Client: The target is a DUF2853 domain-containing protein from Pseudomonadota.

Target sequence: MADVIQVIEDVKKYDANVDEQLVTSIFRSLGPVVYNRDTRYVACSDPYELEMIRDGFLSRQLNIKLSKKELDDVLQETCQQMADSHMKLRVTFYYLLVTRFNKQSHF

Starting nanobody, numbered sequentially: QVQLVESGGGLVQAGGSLRLSCAASGSTWFILIMGWYRQAPGKQRELVAAISLSGSTTYADSVKGRFTLSRDNAKNTVYLQMNSLKPEDTAVYYCNVYSGDGYWGQGTQVTVSS

The predicted pose of the binder on its target:
Amino acid sequence: MADVIQVIEDVKKYDANVDEQLVTSIFRSLGPVVYNRDTRYVACSDPYELEMIRDGFLSRQLNIKLSKKELDDVLQETCQQMADSHMKLRVTFYYLLVTRFNKQSHF
Amino acid sequence: QVQLVESGGGLVQAGGSLRLSCAASGSTWFILIMGWYRQAPGKQRELVAAISLSGSTTYADSVKGRFTLSRDNAKNTVYLQMNSLKPEDTAVYYCNVYSGDGYWGQGTQVTVSS
Repeated sequence: MADVIQVIEDVKKYDANVDEQLVTSIFRSLGPVVYNRDTRYVACSDPYELEMIRDGFLSRQLNIKLSKKELDDVLQETCQQMADSHMKLRVTFYYLLVTRFNKQSHF
Repeated sequence: QVQLVESGGGLVQAGGSLRLSCAASGSTWFILIMGWYRQAPGKQRELVAAISLSGSTTYADSVKGRFTLSRDNAKNTVYLQMNSLKPEDTAVYYCNVYSGDGYWGQGTQVTVSS
């Protein structure tokens, strides 16, 4: 169902020197999320989903100590960075956040 | 933090039924996906079934048609109805949830005797 090779190709749209090991690690960390047709994508129009990513992924999992407003701004910037993709893969979205905050060591 | 409370496991004869439940509490106002994995002795843990917040389900082929997963979003609880049980379904069943981070239950034993 989910194909990590397909995800690596998606990430290359945004990072020509894609860290394939990081992509694979993020893919594996998400478990059933990547195998489900709706949860493998990020809905940038859903404020509750963005709040989950801010509080769960960025603050709790990655231990990023920025304010909620600063993290919200970064999430909006990432949504804009991926504006050419109507269907935003969650692994790609998370990859861009991990690399932006230099949190590769968490994976 | 998310805490998971699993229940419903046990011993049942082949052809029988069991209903597993898993209730999530704590910082759980938005749970993107909930589901079950299982692990039999000497085997790798495998996905059994998962259900998203919107109700979209994924089932392993080996359980499709026999197992039904449902979700009560108000209680952050997932239910796995296991019908037509076979000895091959014998395993420890683990609840799994994702809410910005992944959480696992401690597991509940299901034993199906012939």

Consultant: All structures and effects on binding discussed here are computed predictions, not measurements.

Client: What happens with S27N and I33F in CDR1, plus Y103W in CDR3?

Consultant: This design scores far below the starting sequence, and the model cannot place it reliably. Binder Ile33 originally sits against target Pro32, Val33, Asn36 and Thr39, where a rigid aromatic ring may be too bulky. The other two positions have little contact to lose, though their replacements could also contribute.

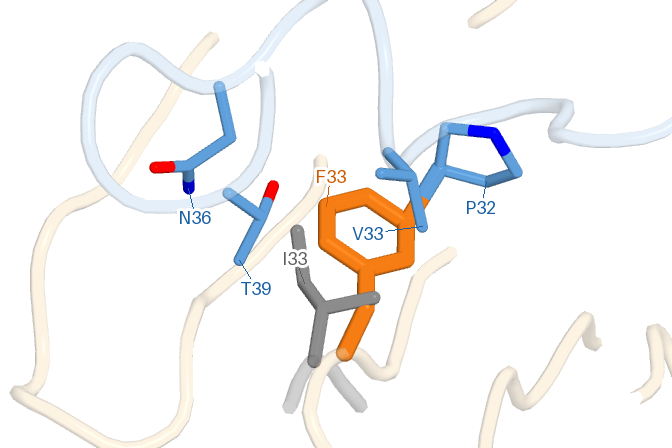
I33F beside target Pro32, Val33, Asn36 and Thr39, with the old side chain gray, the new one orange and the target blue. Here and below, any dashes link polar atoms that lie close in one sampled model; the text goes by what most predictions agree on, which may be fewer bonds.

Client: How about S52Y in CDR2 with D101L in CDR3?

Consultant: The pair is predicted to weaken binding greatly. In the parent sequence, still the starting one, Ser52 hydrogen-bonds to target Asp38 and Asp101 rests against target Gln61. No dependable complex emerges. Tyrosine keeps a hydroxyl but holds it much farther out, plausibly overshooting that aspartate.

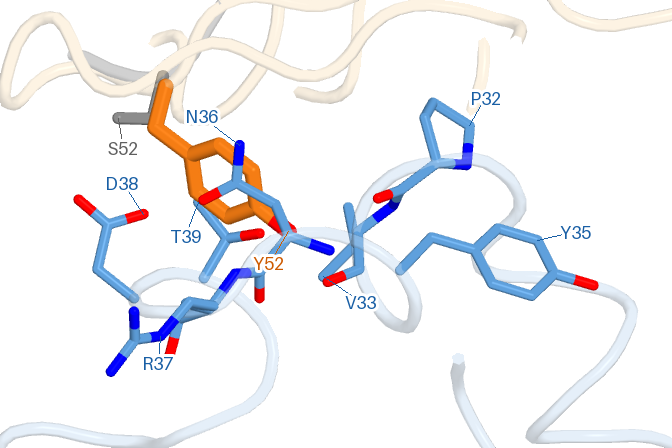
S52Y overlaid on the parent pose, near target Asn36, Arg37 and Asp38.

Client: And G100V with D101W, both in CDR3?

Consultant: That design is much less likely to bind, by the model, and its position on the target is uncertain. Binder Gly100 normally forms a backbone-to-backbone hydrogen bond with target Phe57. Glycine permits close approaches and turns that branched valine resists, and tryptophan adds further bulk next door.

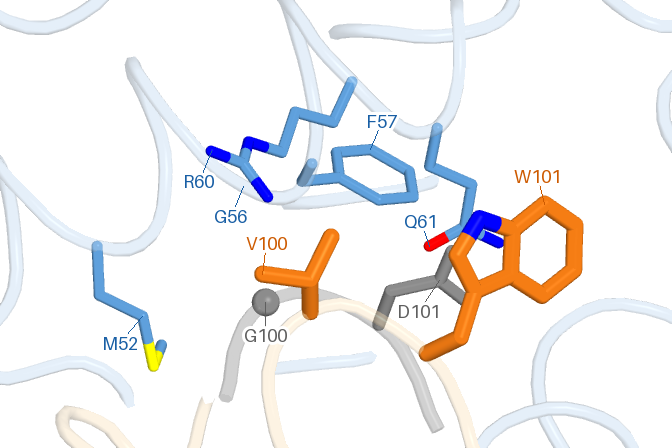
G100V and D101W near target Gly56, Phe57, Arg60 and Gln61.

Client: What do L32Y in CDR1 and S56G in CDR2 do?

Consultant: They are predicted to impair binding severely, leaving no credible arrangement. Binder Leu32 nestles against target Thr39 and Met52, where tyrosine may not fit. Binder Ser56 bonds to target Asn36 through its backbone, which glycine retains, although added flexibility could unsettle the loop.

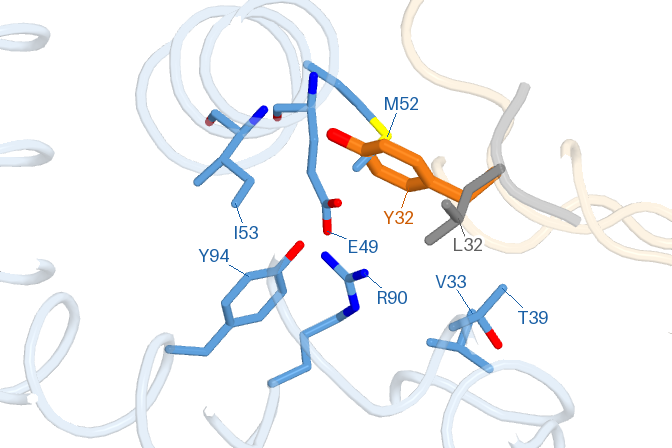
L32Y overlaid on the parent pose, near target Val33, Thr39 and Met52.

Client: Suppose D101L is paired with Y98M in CDR3?

Consultant: The result scores far below the parent sequence, with no trustworthy docking. Binder Tyr98 does two jobs: it lies against target Leu30, Val33 and Met52, and it hydrogen-bonds to target Tyr94. Methionine stays hydrophobic but offers neither the ring nor the hydroxyl, a possible reason for the drop.

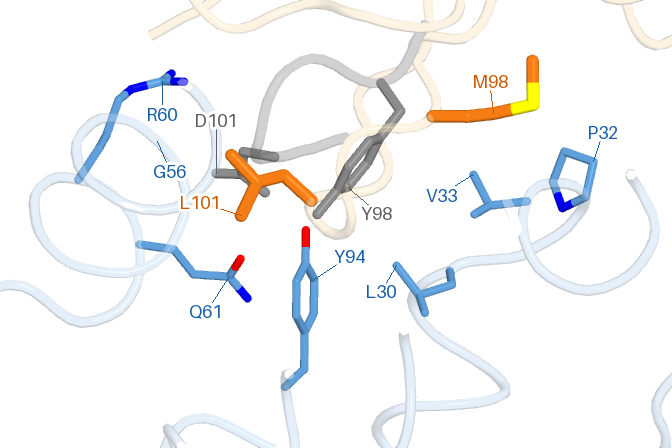
Y98M and D101L near target Leu30, Val33, Gln61 and Tyr94.

Client: What about F30M, S56G and S99F, one in each CDR?

Consultant: Together they are predicted to weaken binding sharply, and the complex is left undefined. Binder Phe30 covers target Tyr48, Glu49 and Met52, a helical surface that flexible methionine may fill less well. Binder Ser99 makes a backbone hydrogen bond to target Arg60, which a large ring might displace. The effects cannot be separated.

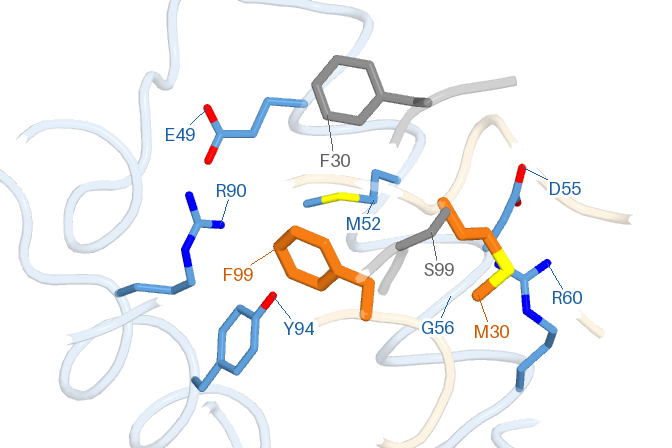
S99F and F30M overlaid on the parent pose, near target Glu49, Met52 and Arg60.

Client: How does F30L fare with A50Q in CDR2?

Consultant: By the model, this design is far less likely to bind. No reliable placement shows the new contacts, but leucine removes the flat ring beside target Tyr48. Meanwhile, glutamine puts a longer, polar side chain where little Ala50 meets target Pro32, perhaps crowding it.

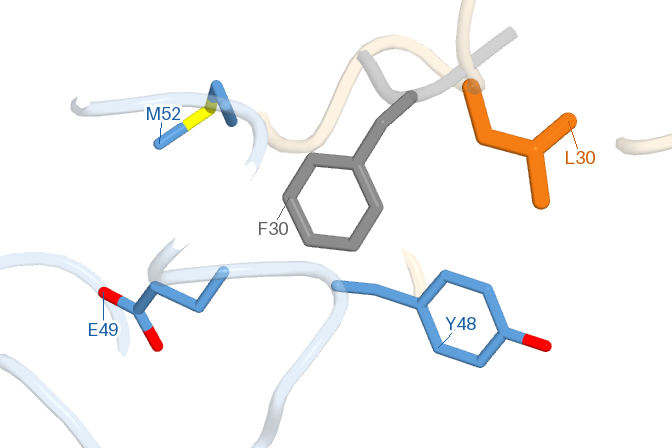
F30L overlaid on the parent pose, beside target Tyr48, Glu49 and Met52.

Client: And F30L with Y98H and G100Y?

Consultant: A large weakening of binding is predicted, again without a convincing complex. Three contact points change at once. Histidine at binder position 98 is shorter and more polar than tyrosine and may not reach target Tyr94, while tyrosine at 100 could obstruct the backbone's approach to target Phe57.

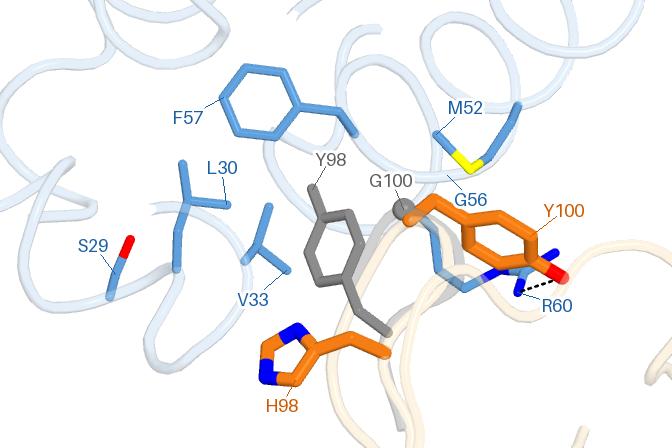
G100Y and Y98H near target Leu30, Val33, Met52 and Phe57.

Client: What follows from L32S and D101Q?

Consultant: This design falls far below the parent sequence in score, and its binding mode is unresolved. Serine probably leaves a gap where binder Leu32 meets target Thr39 and Met52. Designs with a larger and a smaller polar residue here both fare poorly, suggesting a need for a medium hydrophobic one, although each has a second replacement.

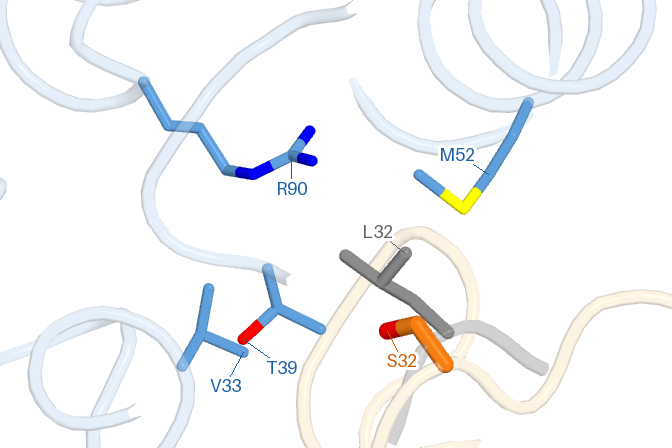
L32S near target Val33, Thr39 and Met52.

Client: What about I33L with D101L?

Consultant: These are predicted to strengthen binding, and the design becomes the parent sequence. Binder Leu33 touches the same target residues as isoleucine, Pro32, Val33, Asn36 and Thr39, and binder Leu101 still meets target Gln61. The contacts therefore do not explain the gain, though shifted branching or a lost charge might help. D101L also appears in two poor designs, which casts suspicion on its partners there, S52Y and Y98M.

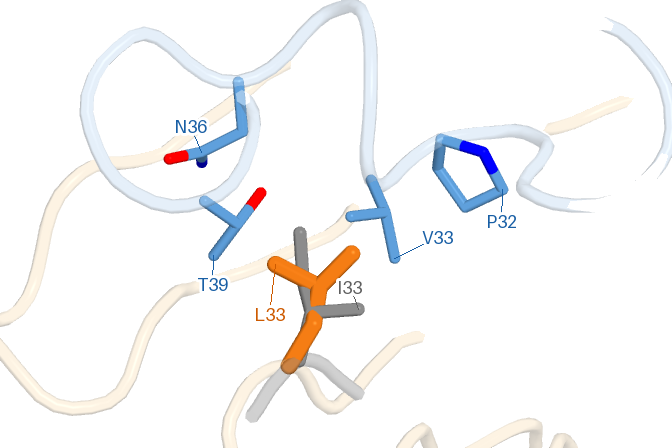
I33L beside target Pro32, Val33, Asn36 and Thr39.

Client: On that parent, what do F30H and the CDR2 replacement T58D do?

Consultant: The design is more likely to bind, by the model, so both carry forward. Binder Thr58 only grazes target Tyr35 and Asn36, whereas Asp58 lies against Asn36 and hydrogen-bonds to it, a natural pairing of carboxylate and amide. Binder His30 keeps a ring against target Tyr48 and Met52 but loses Glu49, and binder Trp29 leaves Tyr48. The new bond may outweigh those losses.

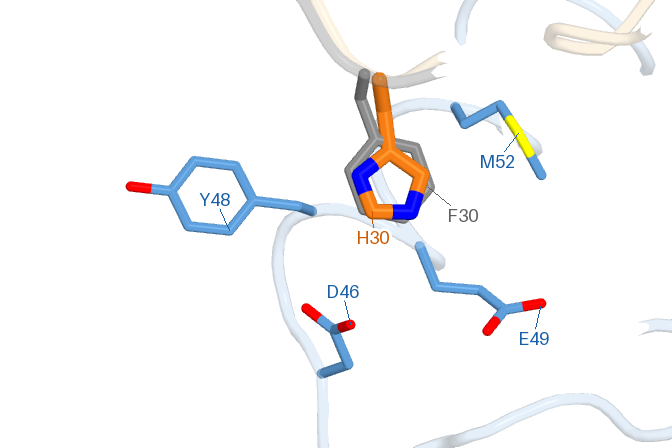
F30H near target Tyr48, Glu49 and Met52.

Client: How about W29Y, S52R and S54T?

Consultant: They are predicted to impair binding greatly, and no reliable complex forms. Binder Trp29 has no consistent contact by now, but Ser52 and Ser54 both hydrogen-bond to target Asp38. Arginine complements that charge, yet may be too long for the space, and threonine adds a methyl group. As with S52Y, enlarging position 52 is a plausible cause.

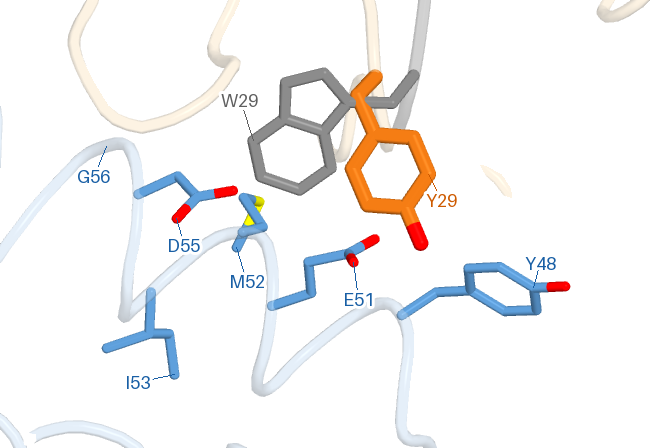
W29Y overlaid on the parent pose, near target Tyr48, Glu51 and Met52.

Client: And S54H with S56N in CDR2?

Consultant: This design scores below the parent sequence, which is kept. Binder His54 preserves the hydrogen bond to target Asp38 and presses against it. Binder Asn56 also touches Asp38 and bonds to target Arg37, but the backbone bond to Asn36 disappears. Binder His30 gains a bond to target Glu51. These additional contacts do not explain the decline, though the lost backbone bond may matter.

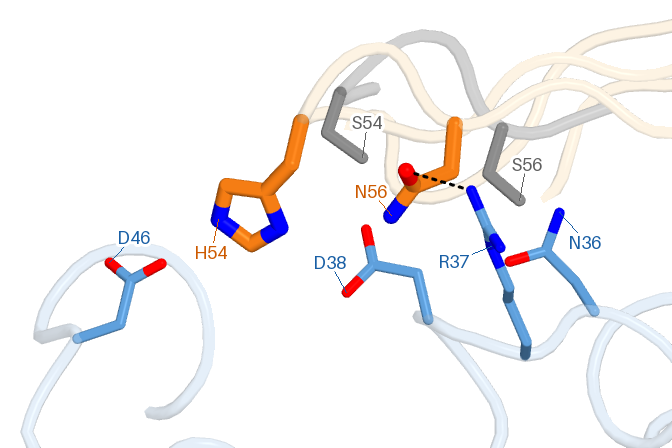
S56N and S54H near target Asn36, Arg37 and Asp38.

Client: What happens with H30F and the CDR3 replacement G102N?

Consultant: The pair is predicted to improve binding and makes the new parent sequence. Restored binder Phe30 regains target Glu49 alongside Tyr48 and Met52. Binder Gly102 has no lasting contact, whereas asparagine hydrogen-bonds to the backbone of target Ser29, and neighbouring Leu101 now reaches target Arg60. Either replacement could supply the gain.

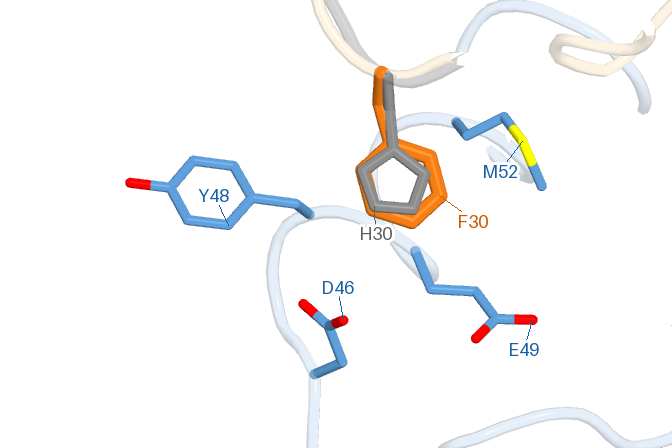
H30F beside target Tyr48, Glu49 and Met52.

Client: What about W29V, L32I and N102H?

Consultant: This design scores above the parent sequence, and all three are retained. Binder His102 bonds to the backbone of both target Ser29 and Leu30, where asparagine reaches only Ser29. Binder Ile32 keeps leucine's contacts with target Thr39 and Met52, and Val29, like the tryptophan before it, has no persistent partner. Some packing is lost, between binder Asp58, Tyr98 and Leu101 and target Asn36, Met52 and Gln61 respectively. The added backbone bond may compensate, but it is not isolated.

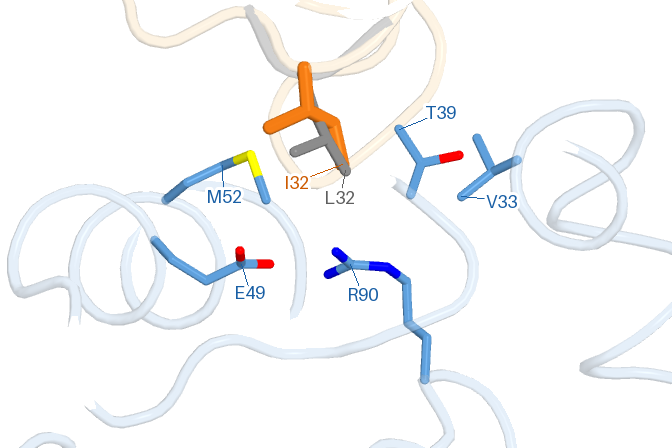
L32I near target Val33, Thr39 and Met52.

Client: And D58L with Y98F?

Consultant: They are predicted to weaken binding, so neither is kept. Binder Leu58 trades the hydrogen bond to target Asn36 for packing against Pro32 and Tyr35. Binder Phe98 stays on target Leu30 and Val33 and touches Arg90 and Tyr94, but has no hydroxyl to bond with Tyr94. Binder Gly100 also switches its backbone bond from target Phe57 to Tyr94. Extra hydrophobic contact apparently does not repay the lost polar pairings.

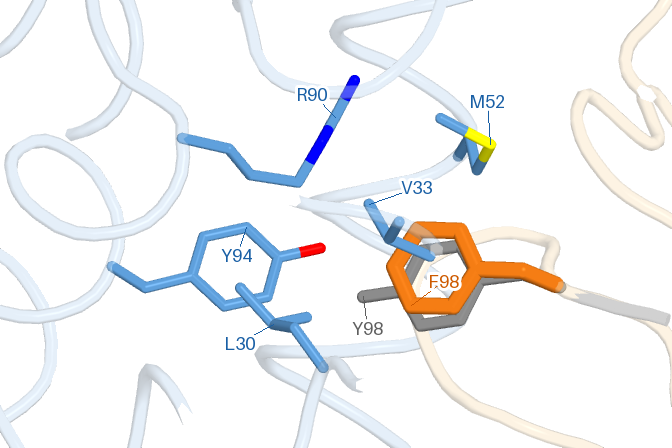
Y98F near target Leu30, Val33, Arg90 and Tyr94.

Client: Which design comes out best overall?

Consultant: The one carrying W29V, L32I, I33L, T58D, D101L and G102H relative to the start. It scores far above the starting sequence, with a confidently predicted interface.

Its sequence is: QVQLVESGGGLVQAGGSLRLSCAASGSTVFIILMGWYRQAPGKQRELVAAISLSGSTDYADSVKGRFTLSRDNAKNTVYLQMNSLKPEDTAVYYCNVYSGLHYWGQGTQVTVSS

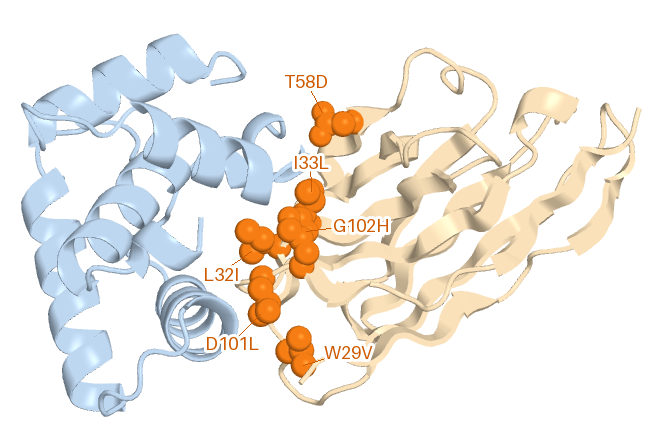
The final complex, with the target pale blue, the binder pale orange and side chains that differ from the start as orange spheres.

Client: What does this target want from a binder?

Consultant: The predictions favor a closely fitted hydrophobic centre with precise hydrogen bonds around it. In CDR1, that means a ring at 30, phenylalanine in the best design, against target Tyr48 and Met52. It also means leucine or isoleucine at 32 and 33, covering target Met52, Thr39, Pro32 and Val33. Framework Tyr37 and Leu47 add packing on target Pro32.

In CDR2, they favor small serines at 52 and 54 for target Asp38, with Ser56 and Asp58 bonding to target Asn36. In CDR3, they favor Tyr98 with its hydroxyl for target Tyr94, Gly100 close to target Phe57, Leu101 against target Gly56 and Arg60, and His102 reaching the target backbone at Ser29 and Leu30. Binder Gln1 also bonds to target Arg60.

They disfavor bulky residues at binder positions 32, 33, 52 and 100, loss of the ring at 30 or 98, and trading hydrogen bonds for hydrophobic contact. Since every design combines replacements, these preferences remain inferences.